Fitting a minibinder to a LytR/CpsA/Psr domain

A surface made of loops and short stretches of strand poses a mixed chemical problem: a binder must cover nonpolar side chains while accommodating polar groups that would otherwise hydrogen-bond to water. Here that surface belongs to a LytR/CpsA/Psr regulator C-terminal domain-containing protein from Micrococcus, and a 72-residue minibinder meets it with two helices. All structures and outcomes below are computed; none comes from measurement.

Target sequence: MRGTHVTVYNATRSQGLAASYAQRLTSAGYTSVDAKNWSGYGIQSSTVLYNGSANKAAAEAVGKELGFPVMQTPNLQVNGVAVVVTG

Starting binder: DKYLTAEEVEIIDQGFLGLTIRMQKEIKKLKKSGELEKAKELEEKYKIVANIHAKFMKQAKKDLAEEKKLNQ

The predicted pose of the binder on its target:
Amino acid sequence: MRGTHVTVYNATRSQGLAASYAQRLTSAGYTSVDAKNWSGYGIQSSTVLYNGSANKAAAEAVGKELGFPVMQTPNLQVNGVAVVVTG
Amino acid sequence: DKYLTAEEVEIIDQGFLGLTIRMQKEIKKLKKSGELEKAKELEEKYKIVANIHAKFMKQAKKDLAEEKKLNQ
């Protein structure tokens, strides 16, 4: 479960926000965590995203760890679980 | 030069994701407030957008692979 890849996207202008969340996940035992900037528009609140039933349990665990709602998002291209953070 | 770059594809992909996430959240809000007719209308539009997103990504991945072959 914690071997699932997690990509954390920073949807703010605050440098280091995604990296700090990624470090929290690494400290919680996630072994494959990446931090990137969110280039898209329209993300208004922090959310955990997944696609496919194989990723649902991992997404729920990440959401519980971070305190964010979880949403199944069709066409998610990221391997595993994505987290978009707004603050 | 009819091919999008990988960066351009990523921007458009994330644009679709942002839009569909907003639509999903609004549909939930409408259902919660009992506005079921409006939720149904938005759900129909959401399905159209999600289908466009899927078609775009399928073609974009094929185009990026084709461009790589032509350049190598």
């Amino acid at each position: 479960m914690r071997g699932t890849h997690v990509t954390v996207y920073n949807a703010t202008r605050s440098q280091g926000l995604a990296a700090s969340y990624a470090q929290r996940l690494t400290s919680a035992g996630y072994t494959s965590v990446d931090a990137k900037n969110w280039s898209g528009y329209g993300i208004q609140s922090s959310t955990v995203l997944y696609n496919g039933s194989a990723n649902k349990a991992a997404a729920e665990a990440v959401g519980k760890e971070l305190g964010f709602p979880v949403m199944q998002t069709p066409n998610l291209q990221v391997n595993g679980v994505a987290v978009v953070v707004t603050g | 030069d009819k091919y999008l770059t990988a960066e351009e594809v990523e921007i458009i992909d994330q644009g679709f994701l942002g839009l569909t996430i907003r639509m999903q959240k609004e549909i939930k809000k409408l259902k919660k407030s009992g506005e079921l007719e409006k939720a149904k209308e938005l759900e129909e539009k959401y399905k159209i957008v999600a289908n466009i997103h899927a078609k775009f990504m399928k073609q974009a991945k094929k185009d990026l692979a084709e461009e790589k072959k032509l350049n190598q």

Binder positions 10 to 25 lie in the first helix, and 46 to 61 in the second. Each trial makes replacements in the baseline, the best binder so far, and is judged against it.

Should G15R/R22I/A54G be avoided? In the starting binder, G15 grazes target G40, R22 rests on target G42, and A54 brushes target N75. No, predicted binding improves, and this becomes the baseline. R15 hydrogen-bonds to the backbone of target S39 and lies against G40, while I22 and G54 make only faint contact. Binder E10 also gains a salt bridge to target K36. The new polar contacts may explain the gain, though no single replacement can be credited.

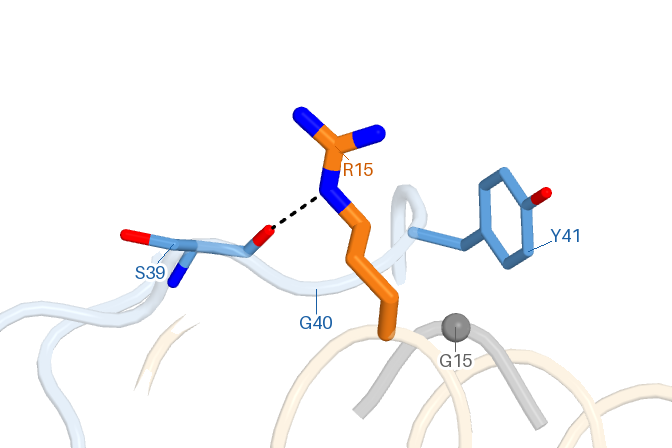
G15R beside target S39, G40 and Y41, with the old side chain gray, the new one orange and target residues blue. Only one of the repeated predictions is pictured each time, with dashes for its possible hydrogen bonds; only those that persist from model to model count as bonds in the text.

Can you order Q24M/K25I/M57E without worrying about losing binding? Binder Q24 hydrogen-bonds to target Q72 and T73, K25 bonds to target T47, and M57 touches target Q77. No, binding is predicted to drop sharply. All three positions still touch the target, but the hydrogen bonds from 24 and 25 disappear. Removing the lysine's amine from a hydroxyl partner is one plausible cost, and adding charge at 57 is another.

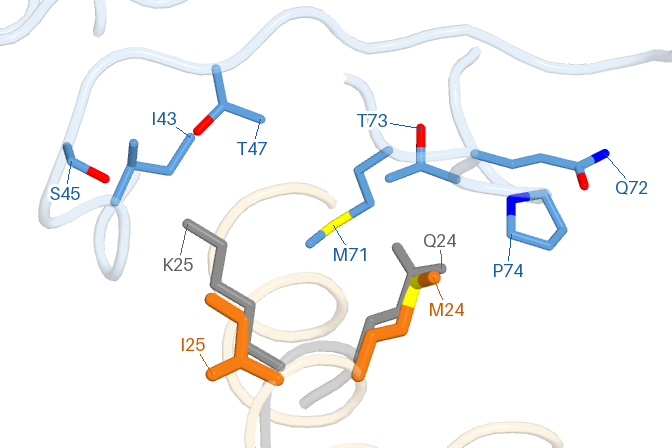
Q24M and K25I near target T47, M71, Q72 and T73.

Does E10Y/Q14L/I21F represent an improvement? Binder E10 pairs with target K36, Q14 bonds to the target's S39 backbone, and I21 sits on a nonpolar patch of target I43, L49 and M71. No, it is a predicted regression. Y10 reaches the target's N37 backbone and F21 adds target T47, but the salt bridge goes, and L14 keeps its packing without the hydrogen bond. Extra bulk seems a poor trade for those polar links.

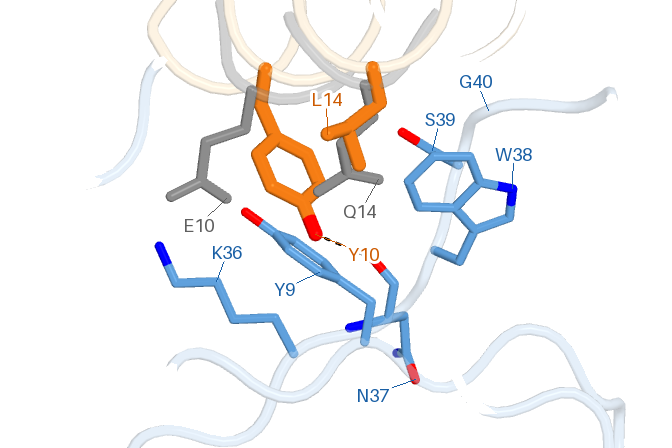
Q14L and E10Y near target Y9, K36, N37, W38 and S39.

Can L19Y/I21N/H53S out-bind the baseline? Binder L19 has no steady partner, I21 covers the nonpolar patch, and H53 hydrogen-bonds to target N75 and touches Q77. No, it falls far short in the prediction. The complex cannot be modelled reliably, so there are no new contacts to read. A polar amide facing the nonpolar patch is a reasonable suspect, as is the missing histidine.

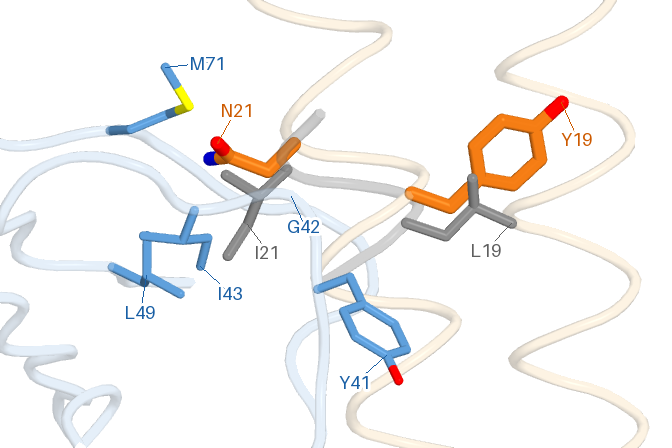
I21N and L19Y with target Y41, I43, L49 and M71.

Where does E10A/R15K/Q24V belong: stronger binder, weaker binder or no change? Binder E10 pairs with target K36, R15 bonds to the target's S39 backbone, and Q24 contacts target M71, Q72 and T73. It is a predicted weaker binder. K15 preserves the backbone bond, but neither A10 nor V24 holds a steady contact. These shorter side chains probably cannot reach their partners.

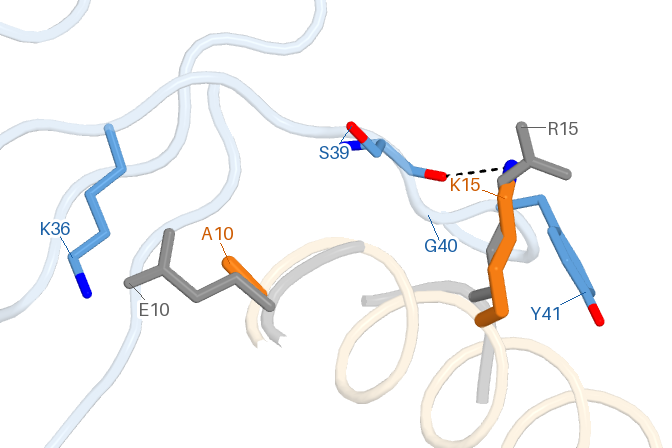
R15K and E10A near target K36, S39, G40 and Y41.

How does I11F/I21L/I22M change affinity? Binder I11 touches target S39, I21 covers the nonpolar patch, and I22 skims target G42 and I43. It lowers the predicted affinity. F11 keeps its partner, L21 keeps the patch and adds target T73, and M22 meets target Y41 and G42. Binder Q14, R15 and Q24 each lose some packing, which suggests a subtly poorer fit, but the contacts offer no clear explanation.

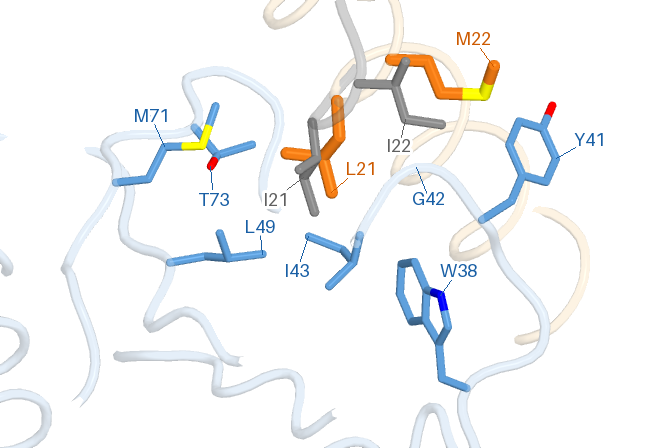
I21L and I22M near target Y41, G42, I43, L49 and M71.

Should L19R/K61V be avoided? Binder L19 has no lasting target contact, and K61 only brushes target Q77. Yes, predicted binding drops. Neither new residue engages the target, and the contacts do not explain the loss. Valine's poor fit to helices or the rearranged charges could contribute.

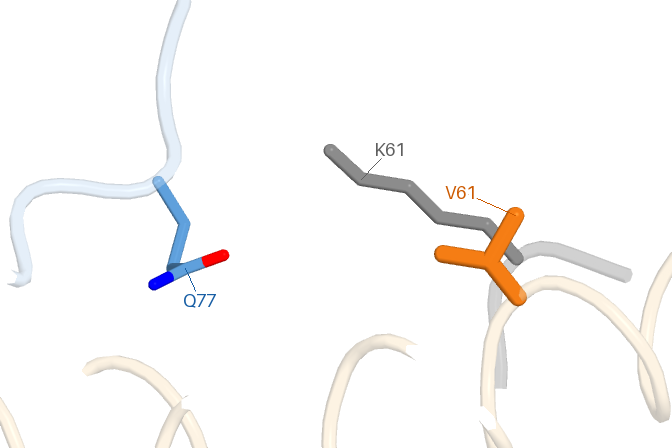
K61V with target Q77.

Can you order Q14H/G18R/H53R and expect to keep binding? Binder Q14 contacts target Y9, W38 and S39, G18 grazes target W38, Y41 and I43, and H53 bonds to target N75. No, a large loss is predicted, and no dependable bound arrangement emerges. Arginine may be too large for the space between binder position 18 and the target loop, although the other replacements could also be responsible.

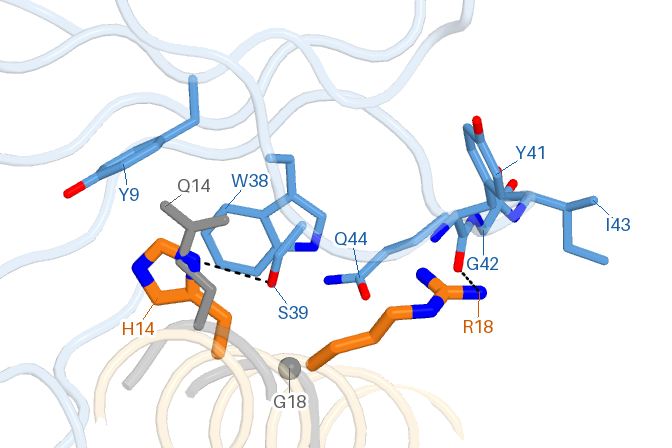
Q14H and G18R with target Y9, W38, S39, Y41 and I43.

Is Q14N/G18S an improvement? Binder Q14 lies against target Y9 and W38 and bonds to the S39 backbone, while G18 just reaches target W38, Y41 and I43. Yes, predicted binding improves, and both replacements join the baseline. N14 leaves target Y9 but keeps the backbone bond. S18 settles against target G40 and Y41 and hydrogen-bonds to the Y41 backbone. Small polar side chains appear to suit this loop, satisfying its backbone without crowding it.

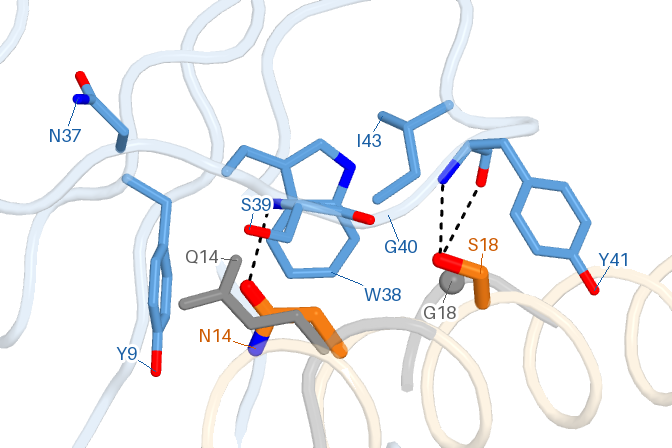
Q14N and G18S beside target W38, S39, G40 and Y41.

Can Q24Y/G54V/K55Q out-bind this baseline? Binder Q24 touches target M71 and bonds to the Q72 backbone, G54 skims target Q77, and K55 has no steady partner. Yes, it is predicted to, and all three are carried forward. Y24 stays on target M71 without the backbone bond, V54 meets target N75, and Q55 remains unengaged. Binder L17, L19 and I22 gain packing, while R15 loses its bond to target S39. Better surface coverage may outweigh the lost hydrogen bonds.

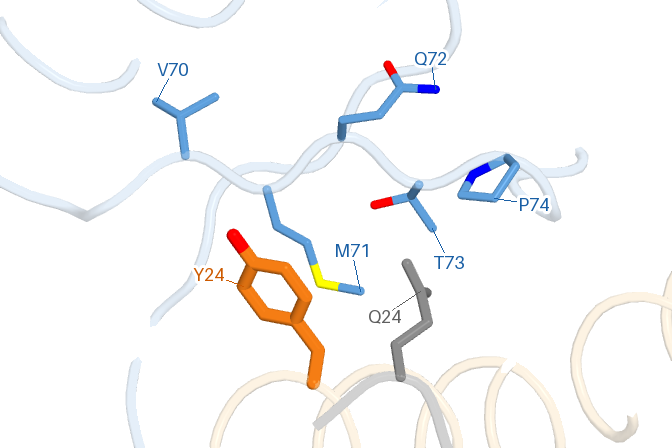
Q24Y beside target M71, Q72, T73 and P74.

Is D13N/N14Q/L17I a stronger binder, a weaker one or unchanged? Binder D13 touches target Q77, N14 bonds to the target's S39 backbone, and L17 nestles among target W38, L49 and L76. It is predicted to be much weaker. N13 and Q14 both add hydrogen bonds, but I17 misses target L49, and binder T20 loses its bond to target N75. The added bonds apparently cannot make up for the altered fit.

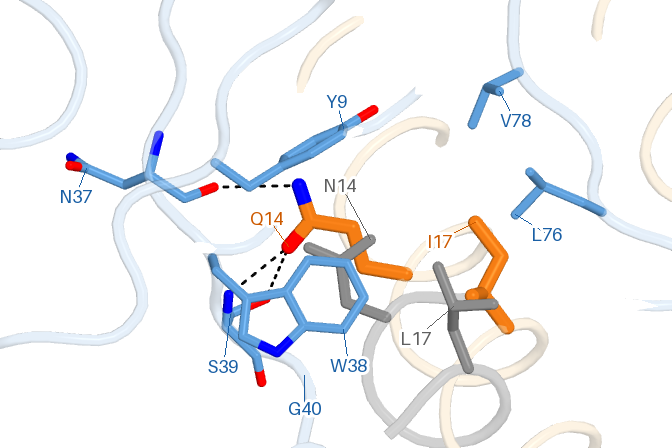
N14Q and L17I near target Y9, N37, W38, S39 and L76.

What does L19Y/K25R/H53L do to affinity? Binder L19 now rests on target Y41, K25 hydrogen-bonds to target S45 and T47, and H53 bonds to target N75. Predicted affinity falls steeply. Y19 and L53 lose steady contact, and R25 bonds to target Q44 and S45 but leaves T47. Keeping the positive charge does not preserve lysine's bonding pattern, and the two vacated contacts may add to the cost.

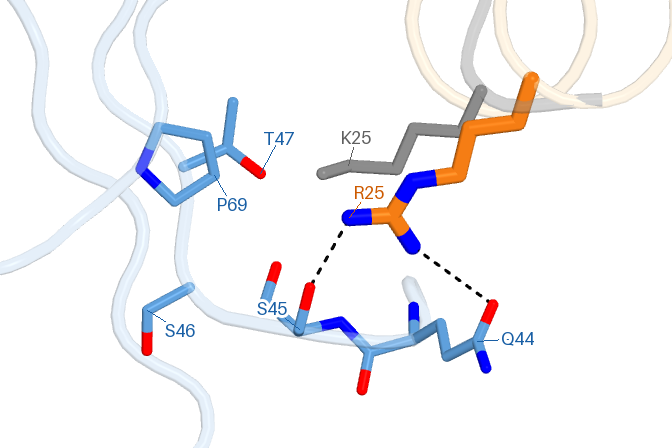
K25R beside target Q44, S45 and T47.

Should you steer clear of N14H/T20M? Binder N14 contacts target W38 and S39, and T20 hydrogen-bonds to target N75. Yes, binding is expected to drop. H14 keeps the bond to the target's S39 backbone and reaches Y9, while M20 trades target N75 for P74. The salt bridge from binder E10 also disappears. Losing the threonine hydroxyl may matter, and the larger ring at 14 may disturb its neighbors.

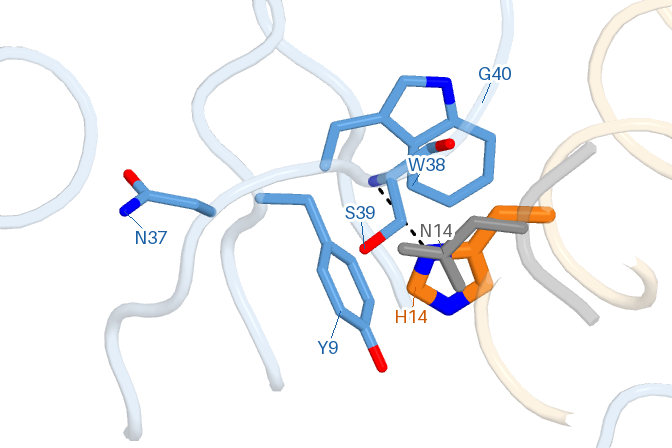
N14H beside target Y9, W38 and S39.

Can you order R15F/F16M without sacrificing binding? Binder R15 lies along target G40 and Y41, and F16 grazes target N75. No, predicted binding drops heavily. F15 contacts target S39 and G40, M16 stays marginal, and binder I11, L17 and L19 each lose packing. A rigid ring may follow the loop less well than flexible arginine, though the effect of M16 cannot be separated out.

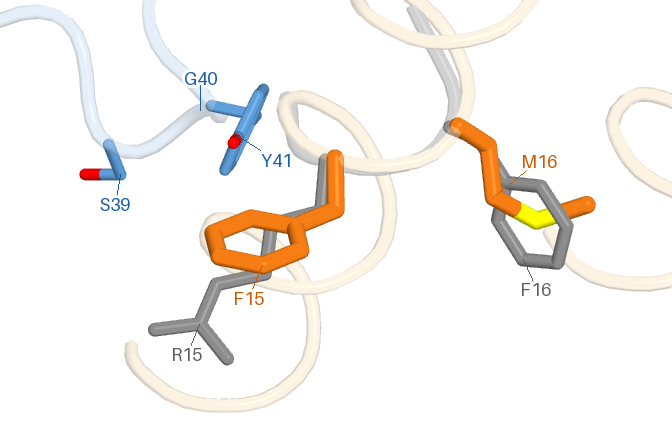
R15F and F16M with target S39, G40 and Y41.

Does S18V/Y24K/M57V improve on the baseline? Binder S18 bonds to the target's Y41 backbone, Y24 touches target M71, and M57 touches target Q77. No, it is a large predicted regression. V18 meets target W38 and I43 without a hydrogen bond, and binder N14 loses its backbone bond too. V57 keeps its partner, and K24 restores a bond to target Q72. The loosened hold on the target's S39 to Y41 loop seems the likeliest cause.

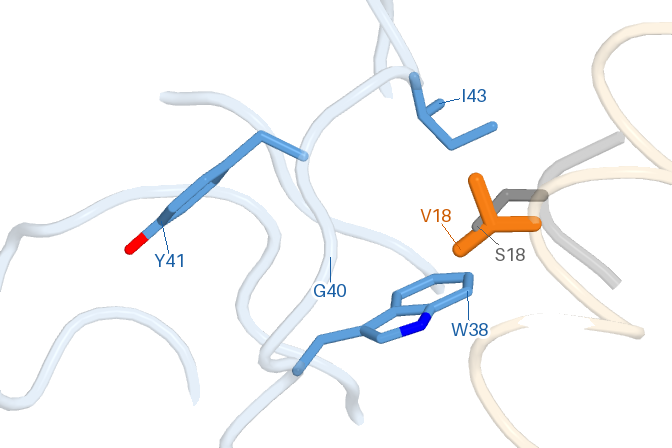
S18V among target W38, G40, Y41 and I43.

Can E10L/D13L bind more tightly than the baseline? Binder E10 forms the salt bridge with target K36, and D13 rests against target Q77. No, it is predicted to fall well short. L13 keeps its partner, but L10 only brushes target S39, and binder T20 loses its bond to target N75. The missing salt bridge probably contributes, in keeping with the tyrosine and alanine variants at position 10.

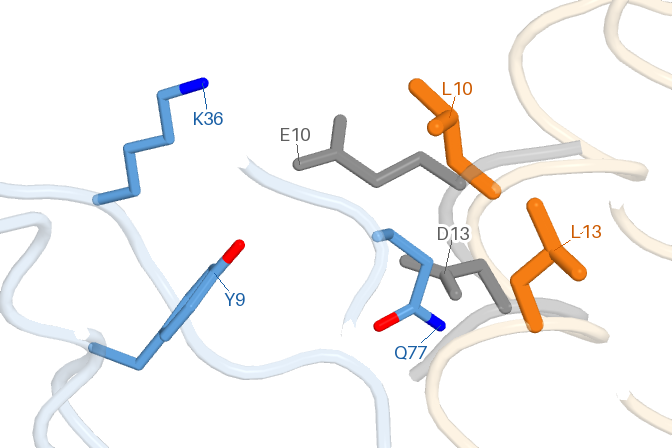
D13L and E10L near target Y9, K36 and Q77.

Which bin fits Y24F/A50G: stronger, weaker or no change? Binder Y24 lies on target M71, and A50 on target N75. Weaker, by prediction. F24 has no steady contact, and G50 scarcely reaches its partner. The tyrosine hydroxyl may help position the ring, although it shows no hydrogen bond to the target. Glycine also removes a packing methyl group.

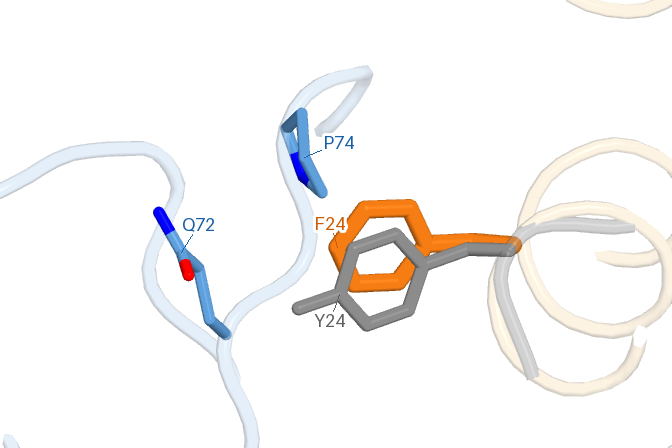
Y24F near target Q72 and P74, with the old binder laid onto the new pose.

How does N14L/L17A/I22S affect affinity? Binder N14 bonds to the target's S39 backbone, L17 contacts target W38, L49 and L76, and I22 meets target I43 and Q44. It greatly lowers the modelled affinity. The binder shifts position: L14 packs without a hydrogen bond, A17 only grazes target L76, and S22 disengages. Shrinking two nonpolar side chains probably removes support for the first helix.

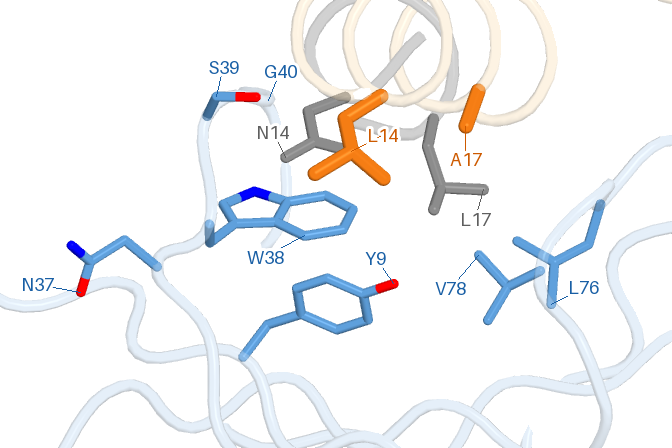
N14L and L17A near target Y9, W38, S39 and L76.

Should I21V/M57S/K61Q be avoided? Binder I21 covers target I43, L49 and M71, while M57 touches target Q77 and K61 hydrogen-bonds to it. Yes, predicted binding drops sharply. V21 keeps the same partners and S57 gains a bond to target Q77, but Q61 loses contact and binder I22 lets go of target Q44. Valine may fill the patch less completely, though the second-helix replacements could matter as much.

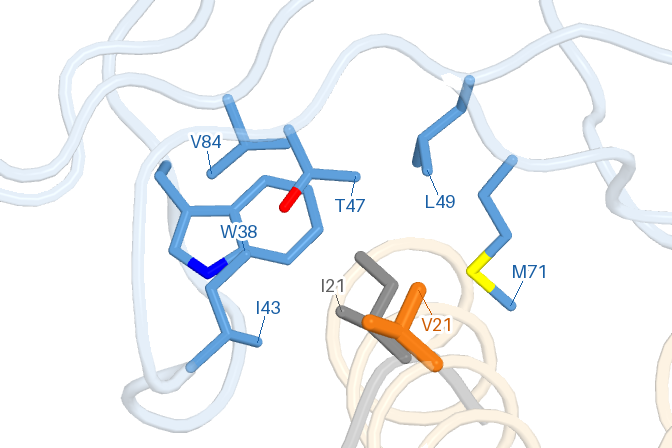
I21V among target I43, T47, L49 and M71.

The best design overall is the baseline established by Q24Y/G54V/K55Q. It differs from the start by Q14N/G15R/G18S/R22I/Q24Y/A54V/K55Q and is predicted to bind far better, with a confidently modelled interface.

Final binder: DKYLTAEEVEIIDNRFLSLTIIMYKEIKKLKKSGELEKAKELEEKYKIVANIHVQFMKQAKKDLAEEKKLNQ

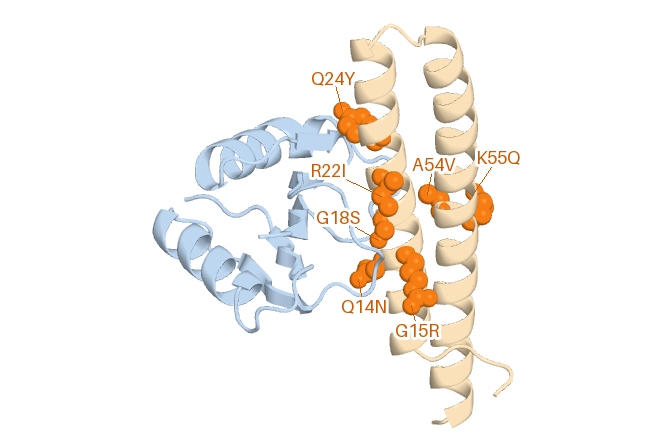
The whole final complex, with the target pale blue, the binder pale orange and side chains that differ from the start as orange spheres.

Because replacements always come in groups, the preferences of individual positions are inferences. The predictions favor a nonpolar center on the binder's first helix: leucine at 17 against target W38, L49 and L76, isoleucine at 21 against target I43, L49 and M71, isoleucine at 22 against target I43 and Q44, and tyrosine at 24 against target M71.

Around that center, they favor polar side chains of suitable reach. Binder E10 pairs with target K36, compact N14 and S18 bond to the target backbone at S39 and Y41, and binder R15 lies along the same loop. Binder K25 bonds to target S45 and T47. On the other flank, binder T20 and H53 bond to target N75 with packing from binder A50 and V54, while binder D13, M57 and K61 meet target Q77.

The predictions disfavor designs that shrink or reshape binder residues 17 and 21, remove the acid at 10, put larger or nonpolar side chains at 14 and 18, or give up the hydrogen bonds from 20, 25 and 53. An extra hydrogen bond is no guarantee of better predicted binding, so judge each new contact alongside what the rest of the interface loses.